The target was subunit IIB of a PTS sugar transporter from Bacillota, with the sequence: MAIVGVRIDDRLIHGQVCGYWIPQYKVERILIVDNEVCNDEARKTALKFGCPQSCKLSIFDSTKAADKLIRKIDEGIRVMLLAQGPKPFLELVQKGYHLDEICIGNMSTRQGAKQIKKTVYVTEEDKKDFLELSKLGVKLYLQEKPTDGKEDLVNLL

The starting design was a helical minibinder of 67 residues: SLAAYKKPLRAEVPEANEMQMAAKKNELRQIERKYGGSEKGRRMKDEVRRQMRQLKEDYPKALKALQ

In silico complex, binder last:
């Protein structure tokens, strides 16, 4: 098994990811897919520090991430994909990488965003991207902690 | 704005440091409870302490990168 989790969390690597999700799934590598952070050395340094010592970190734009994932270079390692929103994952799927499901954890409020759950705010652009992912066969569910029940995202959009 | 974006990043590094150090301290307590006094327990605690020293060395570097 190569991909053990696919999660949207706008803080990327923080306490919930480190405390719950990485241990729960025994993640060996986090792959962040983000078209801006991949060129931001200060943000990369902070993320690398925040990543547990037992876990490796890769930060790629969607084009490089799709290439690496389609070529299965992470075969045999337990990989978690992270993004700040749906767009990077939509781009992976559009570039030919199959995703079965995406877990939505946190998406903070922004200008124009509507609250759909306690910790999840979506803009009209996010909504469009989520709906396109759903049309492409990706299951979208809300789950803040591993012990929480899964709730369908699309029904709340 | 870039300034507003960097402000949350500055908080994330101290938070990550606090969480990781707390987790290491808890790990030391669990090793002592289960293996206290044994050679295996001593070796396990030494490795955790090495990891804590690495975090202490890395912390100021991560903070500096955000400035």
């Amino acid at each position: 098994m190569a991909i053990v989790g696919v999660r949207i969390d706008d803080r990327l690597i923080h306490g919930q990811v480190c405390g719950y999700w990485i241990p729960q799934y025994k993640v060996e590598r986090i792959l962040i897919v983000d078209n801006e952070v991949c060129n931001d050395e200060a943000r990369k340094t902070a993320l690398k520090f925040g990543c547990p010592q037992s876990c490796k970190l890769s930060i790629f734009d969607s084009t490089k991430a799709a290439d690496k994932l389609i070529r299965k270079i992470d075969e045999g390692i337990r990989v978690m994909l992270l993004a700040q929103g749906p767009k990077p994952f939509l781009e992976l799927v559009q570039k030919g990488y199959h995703l079965d499901e995406i877990c939505i954890g946190n998406m903070s409020t922004r200008q124009g965003a509507k609250q759909i759950k306690k910790t999840v705010y979506v803009t009209e652009e996010d909504k469009k991207d989520f709906l396109e992912l759903s049309k492409l066969g990706v299951k979208l569910y809300l789950q803040e902690k591993p012990t929480d029940g899964k709730e369908d995202l699309v029904n709340l959009l | 704005s870039l300034a507003a974006y960097k402000k949350p990043l500055r908080a994330e590094v101290p938070e990550a440091n606090e969480m990781q150090m707390a987790a290491k301290k808890n790990e030391l307590r669990q090793i002592e409870r289960k293996y206290g006094g044994s050679e295996k327990g001593r070796r396990m605690k030494d490795e955790v302490r090495r990891q804590m020293r690495q975090l202490k060395e890395d912390y100021p570097k991560a903070l500096k990168a955000l400035q």

The site on the target comprised the helical residues G15, C18, G19, A42, R43, T45, A46, F49 and G50, together with the loop residues R11, D40, C51, P52 and Q53. All structures and outcomes described here were computed, and none was measured.

## Candidate 1: Q51L

Q51L replaced a polar side chain in the binder's second helix with a hydrophobic one. The starting design had no reliable pose, so Q51 had no assignable partners. The candidate was a poorer predicted binder and was set aside. Its pose was also uncertain, leaving no contacts to explain the decline.

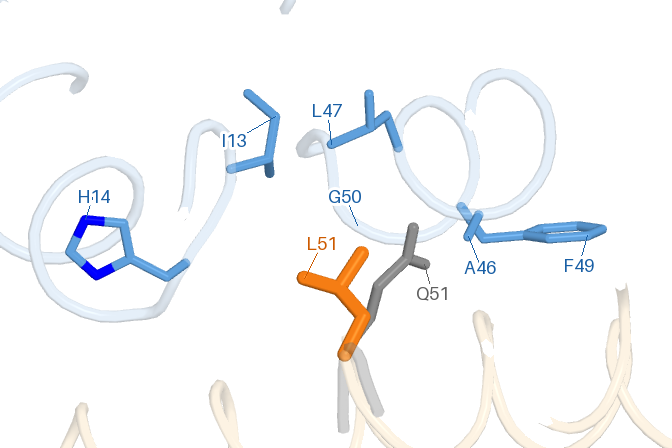
Q51L near target I13, H14, A46, L47, F49 and G50, with the old binder laid onto the new pose, the old side chain gray, the new one orange and target residues blue. Throughout, dashed lines are the polar contacts of just the one model drawn; only those that persist from model to model count as bonds in the text.

## Candidate 2: Q30E and Y59L

Q30E added a negative charge to the first helix of the starting design, while Y59L removed an aromatic ring from the second. Neither original residue had known contacts. The pair was computed to be unfavorable. No dependable pose emerged, and neither substitution could be blamed individually.

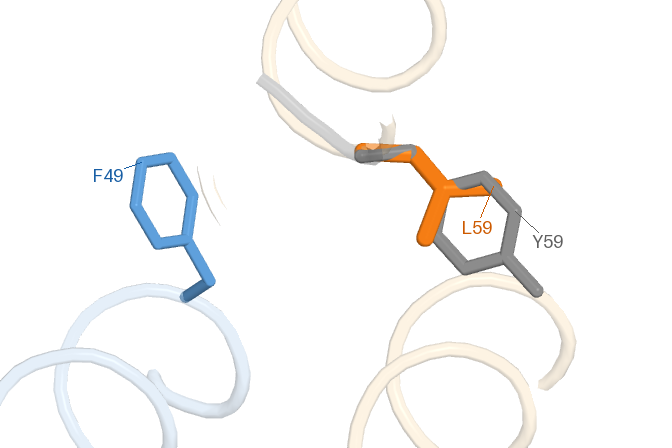
Y59L beside target F49.

## Candidate 3: Q54S

Q54S shortened a polar side chain in the second helix whose partners were likewise unknown. It was predicted to be tolerated, with no real gain. The binder's placement remained unresolved, and the starting design was retained.

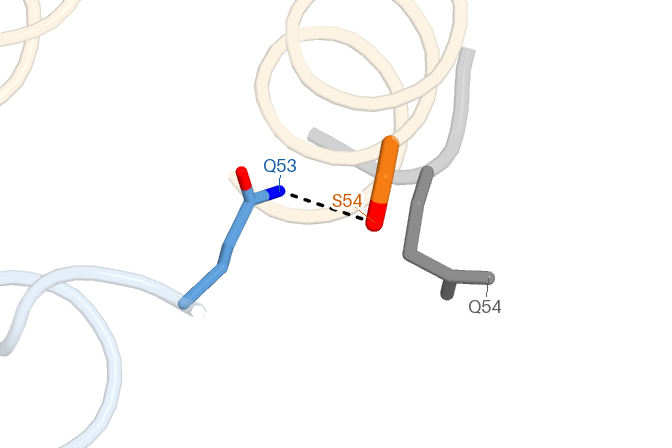
Q54S beside target Q53.

## Candidate 4: K7A, N17F and Q51L

K7A and N17F in the first helix were combined with Q51L in the second, replacing three polar residues that had no established contacts. This candidate was expected to be a stronger binder and became the best design so far.

A defined pose appeared. Binder F17 packed against target F49, and binder L51 lay against target Q53, also making a hydrogen bond to it through the backbone. A7 had no consistent partner. Burying the two phenyl rings together plausibly helped, especially as Q51L alone had been unfavorable, but no candidate isolated N17F.

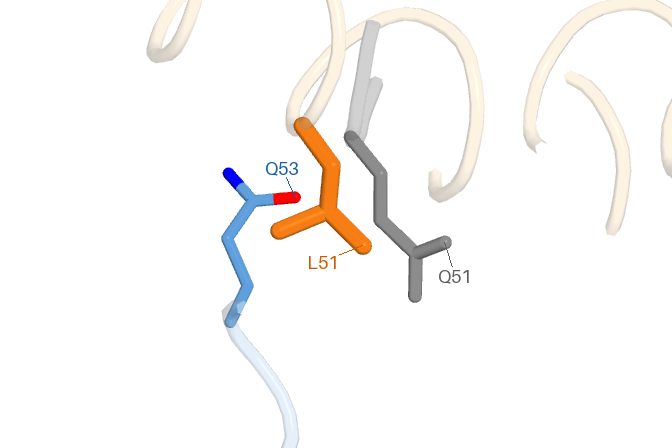
Q51L beside target Q53.

## Candidate 5: E12I

In the first helix, binder E12 grazed target R11 and I13. E12I exchanged its carboxylate for a branched hydrocarbon. The substitution was predicted to be damaging, and the pose became uncertain. An acid near the target's arginine may have contributed more than such light contact suggested.

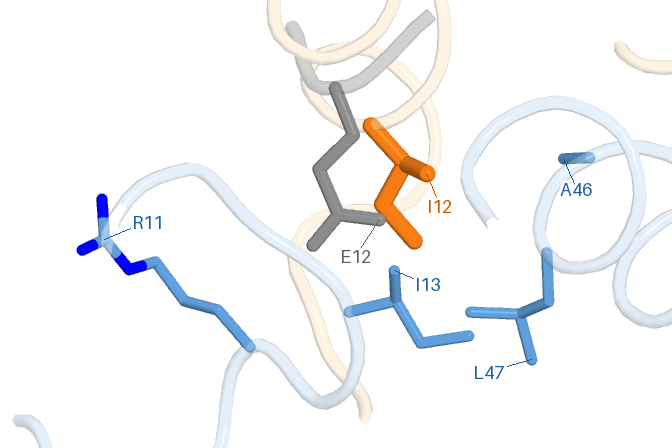
E12I with target R11, I13, A46 and L47.

## Candidate 6: E12D

E12D kept the charge beside target R11 and I13 but shortened the side chain by one methylene group. The result was a poorer predicted binder, again without a reliable pose. Charge alone was evidently insufficient. Taken with E12I, this suggested that the position needed both an acid and the reach of glutamate, which was kept.

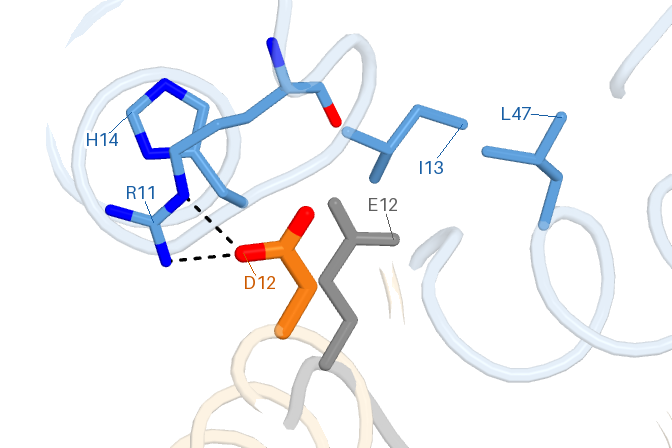
E12D with target R11, I13, H14 and L47.

## Candidate 7: M19F and D58N

M19F altered a first-helix residue that rested on target G15, while D58N neutralized a second-helix residue lying against target F49. Together they were computed to be favorable, and both entered the best design so far.

Binder F19 now covered target C18 and G19, and N58 stayed against F49. Glycine leaves a helix surface open to a flat ring, and a neutral amide should be easier than a carboxylate to bury beside phenylalanine. Either effect could have accounted for the gain.

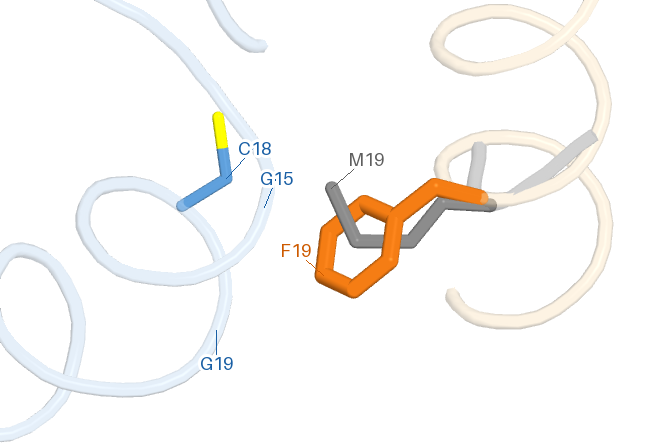
M19F with target G15, C18 and G19.

## Candidate 8: Q20Y

Binder Q20, in the first helix, formed a hydrogen bond to the backbone of target F49. Q20Y put a bulky phenol in place of its flexible amide. The candidate was expected to be a much weaker binder, and could no longer be placed with confidence. Tyrosine can also form hydrogen bonds, but its rigid ring probably could not present the hydroxyl where the amide had been.

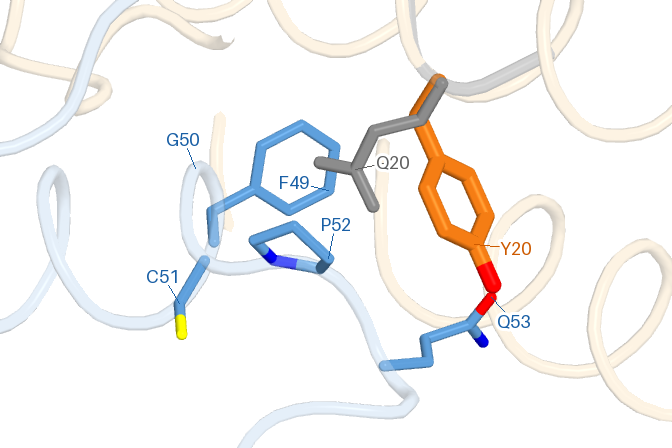
Q20Y with target F49, G50, C51, P52 and Q53, the variant laid onto the earlier design's pose.

## Candidate 9: F19K and L51R

F19K and L51R introduced positive charges where binder F19 had touched target C18 and G19, and binder L51 had touched target Q53. The combination was predicted to be severely damaging, and no trustworthy pose remained. Charged groups are costly to strip of water, and neither patch offered an acidic partner, although the two effects could not be separated.

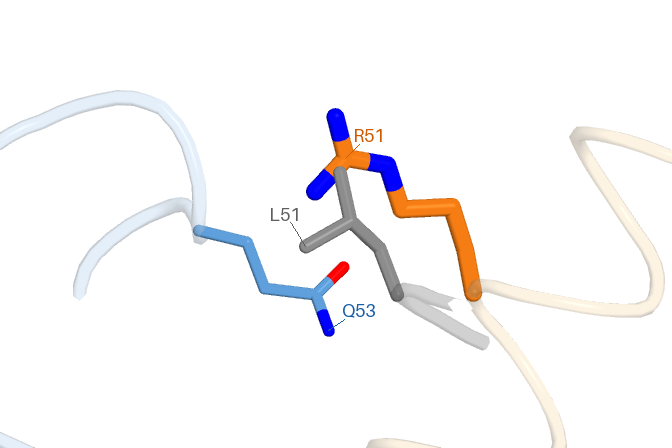
L51R beside target Q53.

## Candidate 10: Y5E, L55Y and A62W

Y5E replaced a first-helix tyrosine that packed against target D40 and hydrogen-bonded to it. L55Y and A62W enlarged two second-helix residues touching target F49. This was a far poorer predicted binder, with no settled pose. Glutamate may have repelled D40, and the larger rings may have crowded F49, but the three substitutions were confounded.

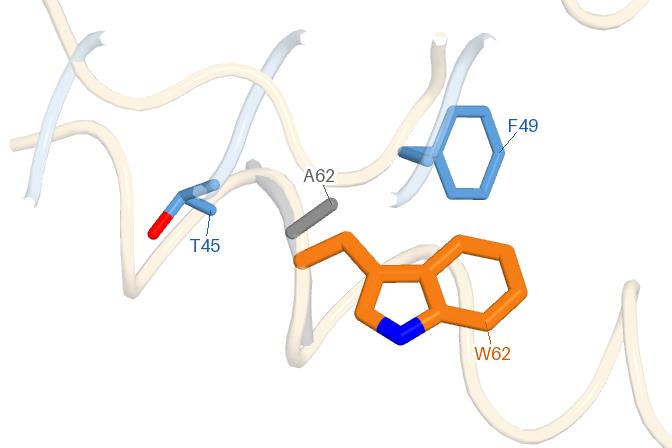
A62W with target T45 and F49, the variant laid onto the earlier design's pose.

## Candidate 11: F19E and N58D

F19E placed an acid where the binder's ring had covered target C18 and G19, and N58D restored the original aspartate beside target F49. The pair was computed to be unfavorable. Binder D58 still touched F49, whereas E19 had no lasting contact with the target. Lost packing at position 19 was a likely cause, though the charge at 58 may have contributed.

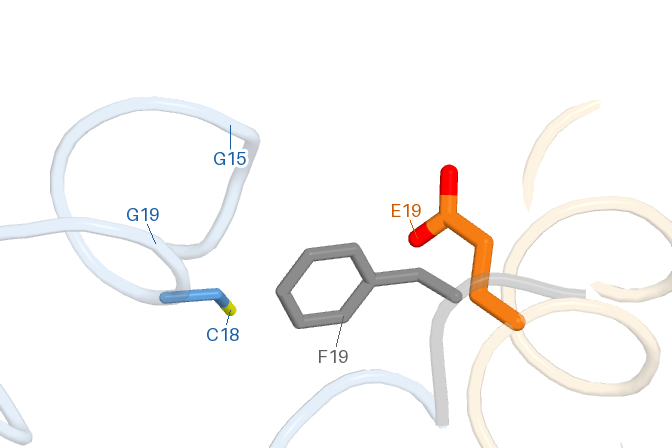
F19E with target G15, C18 and G19.

## Candidate 12: F19N

F19N changed only the binder residue over target C18 and G19, this time to a small, neutral amide. A much weaker binder was expected, and the pose lost its definition. This single substitution showed that avoiding charge was not enough. The patch appeared to prefer a sizeable nonpolar side chain, consistent with the poor predictions for the candidates carrying lysine or glutamate there. F19 was retained.

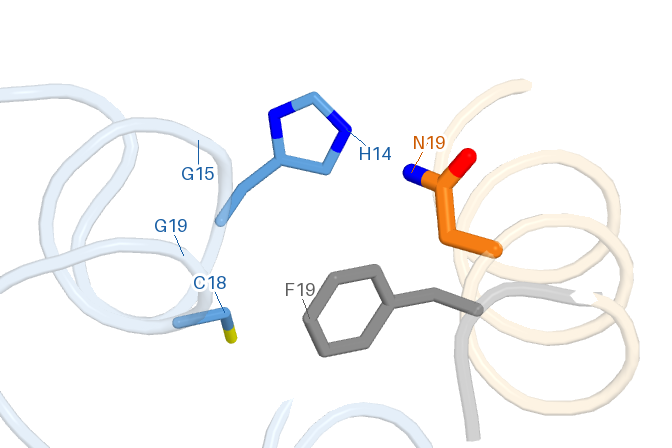
F19N with target H14, G15, C18 and G19.

## Candidate 13: L55Q

L55Q made a polar residue of the binder leucine that leaned on target F49. The substitution was predicted to be tolerated, but offered no clear advantage and was not adopted. Q55 packed against target F49 and Q53 and hydrogen-bonded to the F49 backbone. The new bond may have just repaid the cost of partly burying an amide.

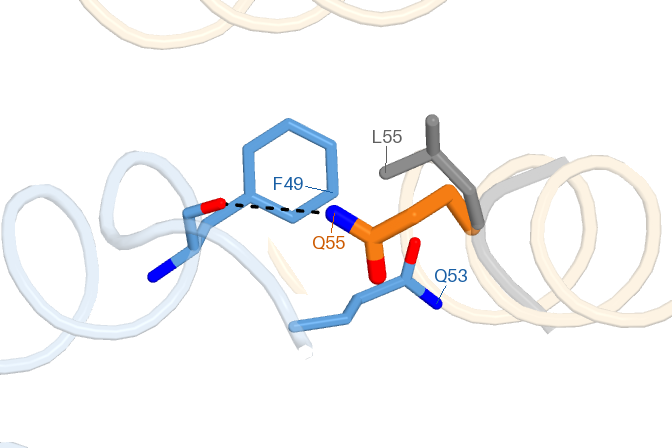
L55Q with target F49 and Q53.

## Candidate 14: Y59K

Binder Y59, one helical turn farther along, also touched target F49. Y59K traded its ring for a long, positively charged side chain. The candidate was an about equally good predicted binder, so the tyrosine stayed.

K59 still packed against F49, presumably through its methylene groups. Elsewhere, binder E12 gained a salt bridge to target R43 and binder F19 reached target Q16, while binder L66 lost contact with target A46. A ring seemed dispensable at position 59.

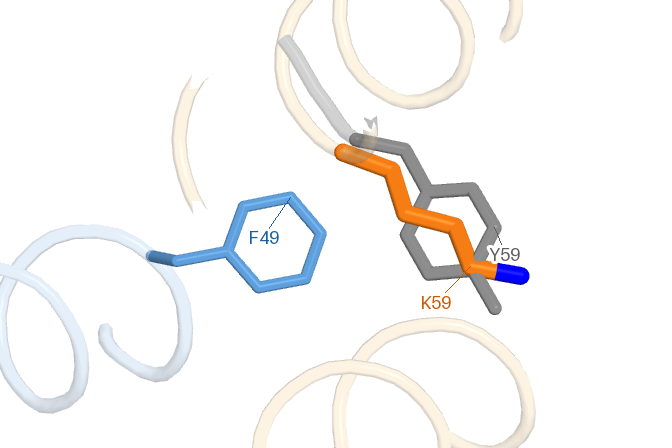
Y59K beside target F49.

## Candidate 15: F17V and L66I

F17V shrank the binder residue lying against target F49, and L66I reshaped a second-helix residue that covered target A42, T45 and A46. The pair was computed to be strongly unfavorable, and the pose became unreliable. Valine has less reach than phenylalanine, and both new residues branch close to the backbone, which can hinder packing from a helix. Their individual costs remained unknown.

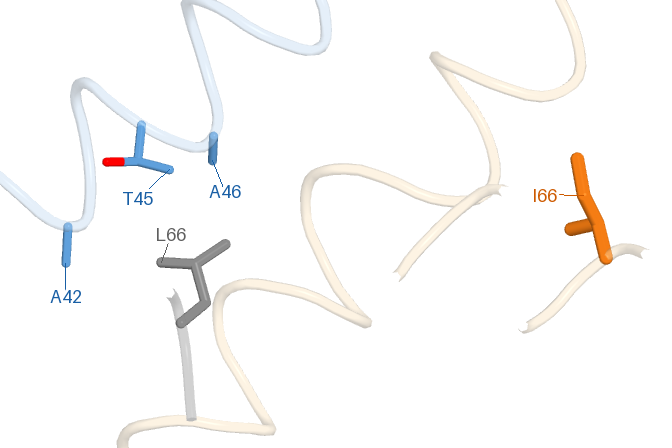
L66I with target A42, T45 and A46, the variant laid onto the earlier design's pose.

## Candidate 16: Y5R and L55N

Y5R offered a positive charge in place of the tyrosine bonded to target D40, while L55N put a short amide in place of the leucine against target F49. The predicted effect was heavily damaging, and the binder had no convincing placement. A possible salt bridge to D40 thus did not rescue the pair. Tyrosine's ring may have mattered, or asparagine may have been too short to do what glutamine did at 55.

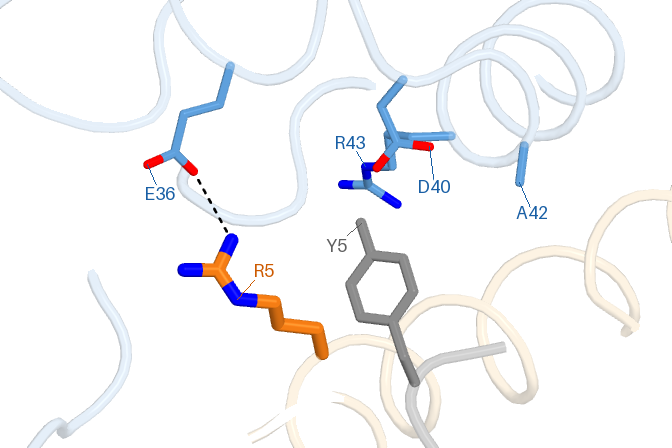
Y5R with target E36, D40, A42 and R43.

## Candidate 17: L9Q

Binder L9, in the first helix, nestled against target A42, R43 and A46. L9Q introduced a polar side chain of similar size. This candidate was expected to be a far weaker binder and lacked a dependable pose. Two alanines and the hydrocarbon stem of an arginine probably made a nonpolar seat that left an amide without partners. The same exchange had been tolerated at 55, where a backbone partner was available.

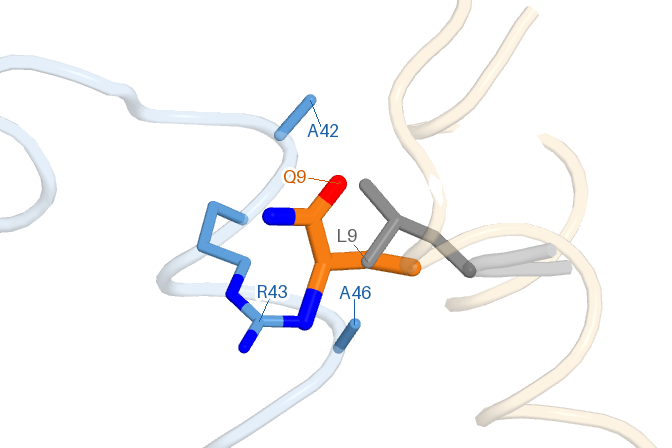
L9Q with target A42, R43 and A46.

## Candidate 18: P14V

P14V replaced a proline in the first helix that made no persistent contact with the target. The substitution was predicted to be highly advantageous and was adopted.

V14 had no regular partner either, and two contacts were lost: binder L55 with target F49, and binder L66 with target A46. The contacts therefore did not explain the gain. Proline lacks a backbone amide hydrogen and distorts helices, so its removal may have steadied the segment carrying binder E12, F17 and Q20.

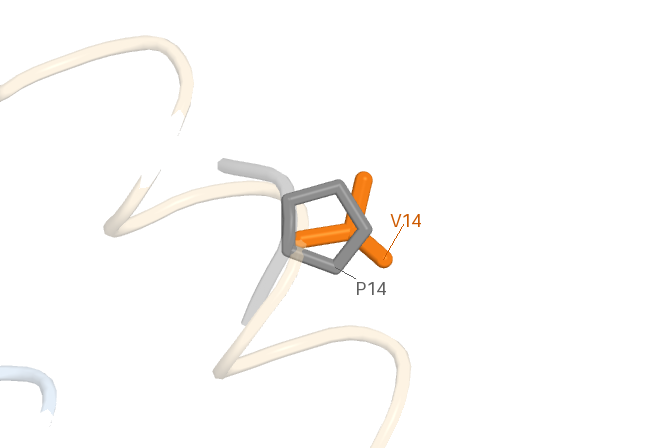
P14V, with no target residue close enough to be drawn.

## The resulting design and the target's preferences

Candidate 18 was the best overall, a far better predicted binder than the start, with a confidently modelled interface. It carried K7A, P14V, N17F, M19F, Q51L and D58N, giving the sequence: SLAAYKAPLRAEVVEAFEFQMAAKKNELRQIERKYGGSEKGRRMKDEVRRLMRQLKENYPKALKALQ

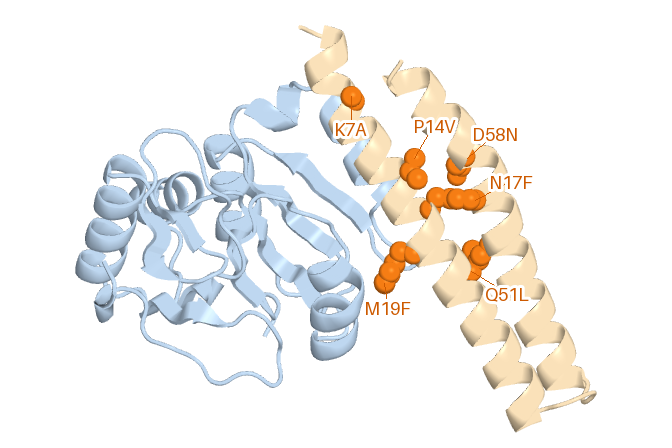
The whole final complex, with the target pale blue, the binder pale orange and side chains that differ from the start as orange spheres.

The predictions favored enclosing target F49 between the two helices, using binder V13, A16, F17, N58, Y59 and A62, with Q20 hydrogen-bonded to its backbone. Nonpolar side chains suited the neighboring surfaces: binder L9 on target A42, R43 and A46, L66 on A42 and T45, and F19 on C18. Polar contacts completed the interface. Binder Y5 bonded to target D40, E12 and E15 formed salt bridges with target R11, and Q54 bonded to target Q53, which binder L51 and L55 also touched.

The clearest preferences, each supported by a single substitution, were for leucine at binder position 9, glutamate at 12, a large nonpolar residue at 19, glutamine at 20 and valine over proline at 14. Positions 55 and 59 accepted glutamine and lysine, respectively. The predictions argued against polar residues at 9 and 19, a shorter or nonpolar residue at 12, and tyrosine at 20. Evidence from combined substitutions also suggested, less firmly, keeping Y5, F17, L51 and L66 and avoiding bulky rings at 55 and 62.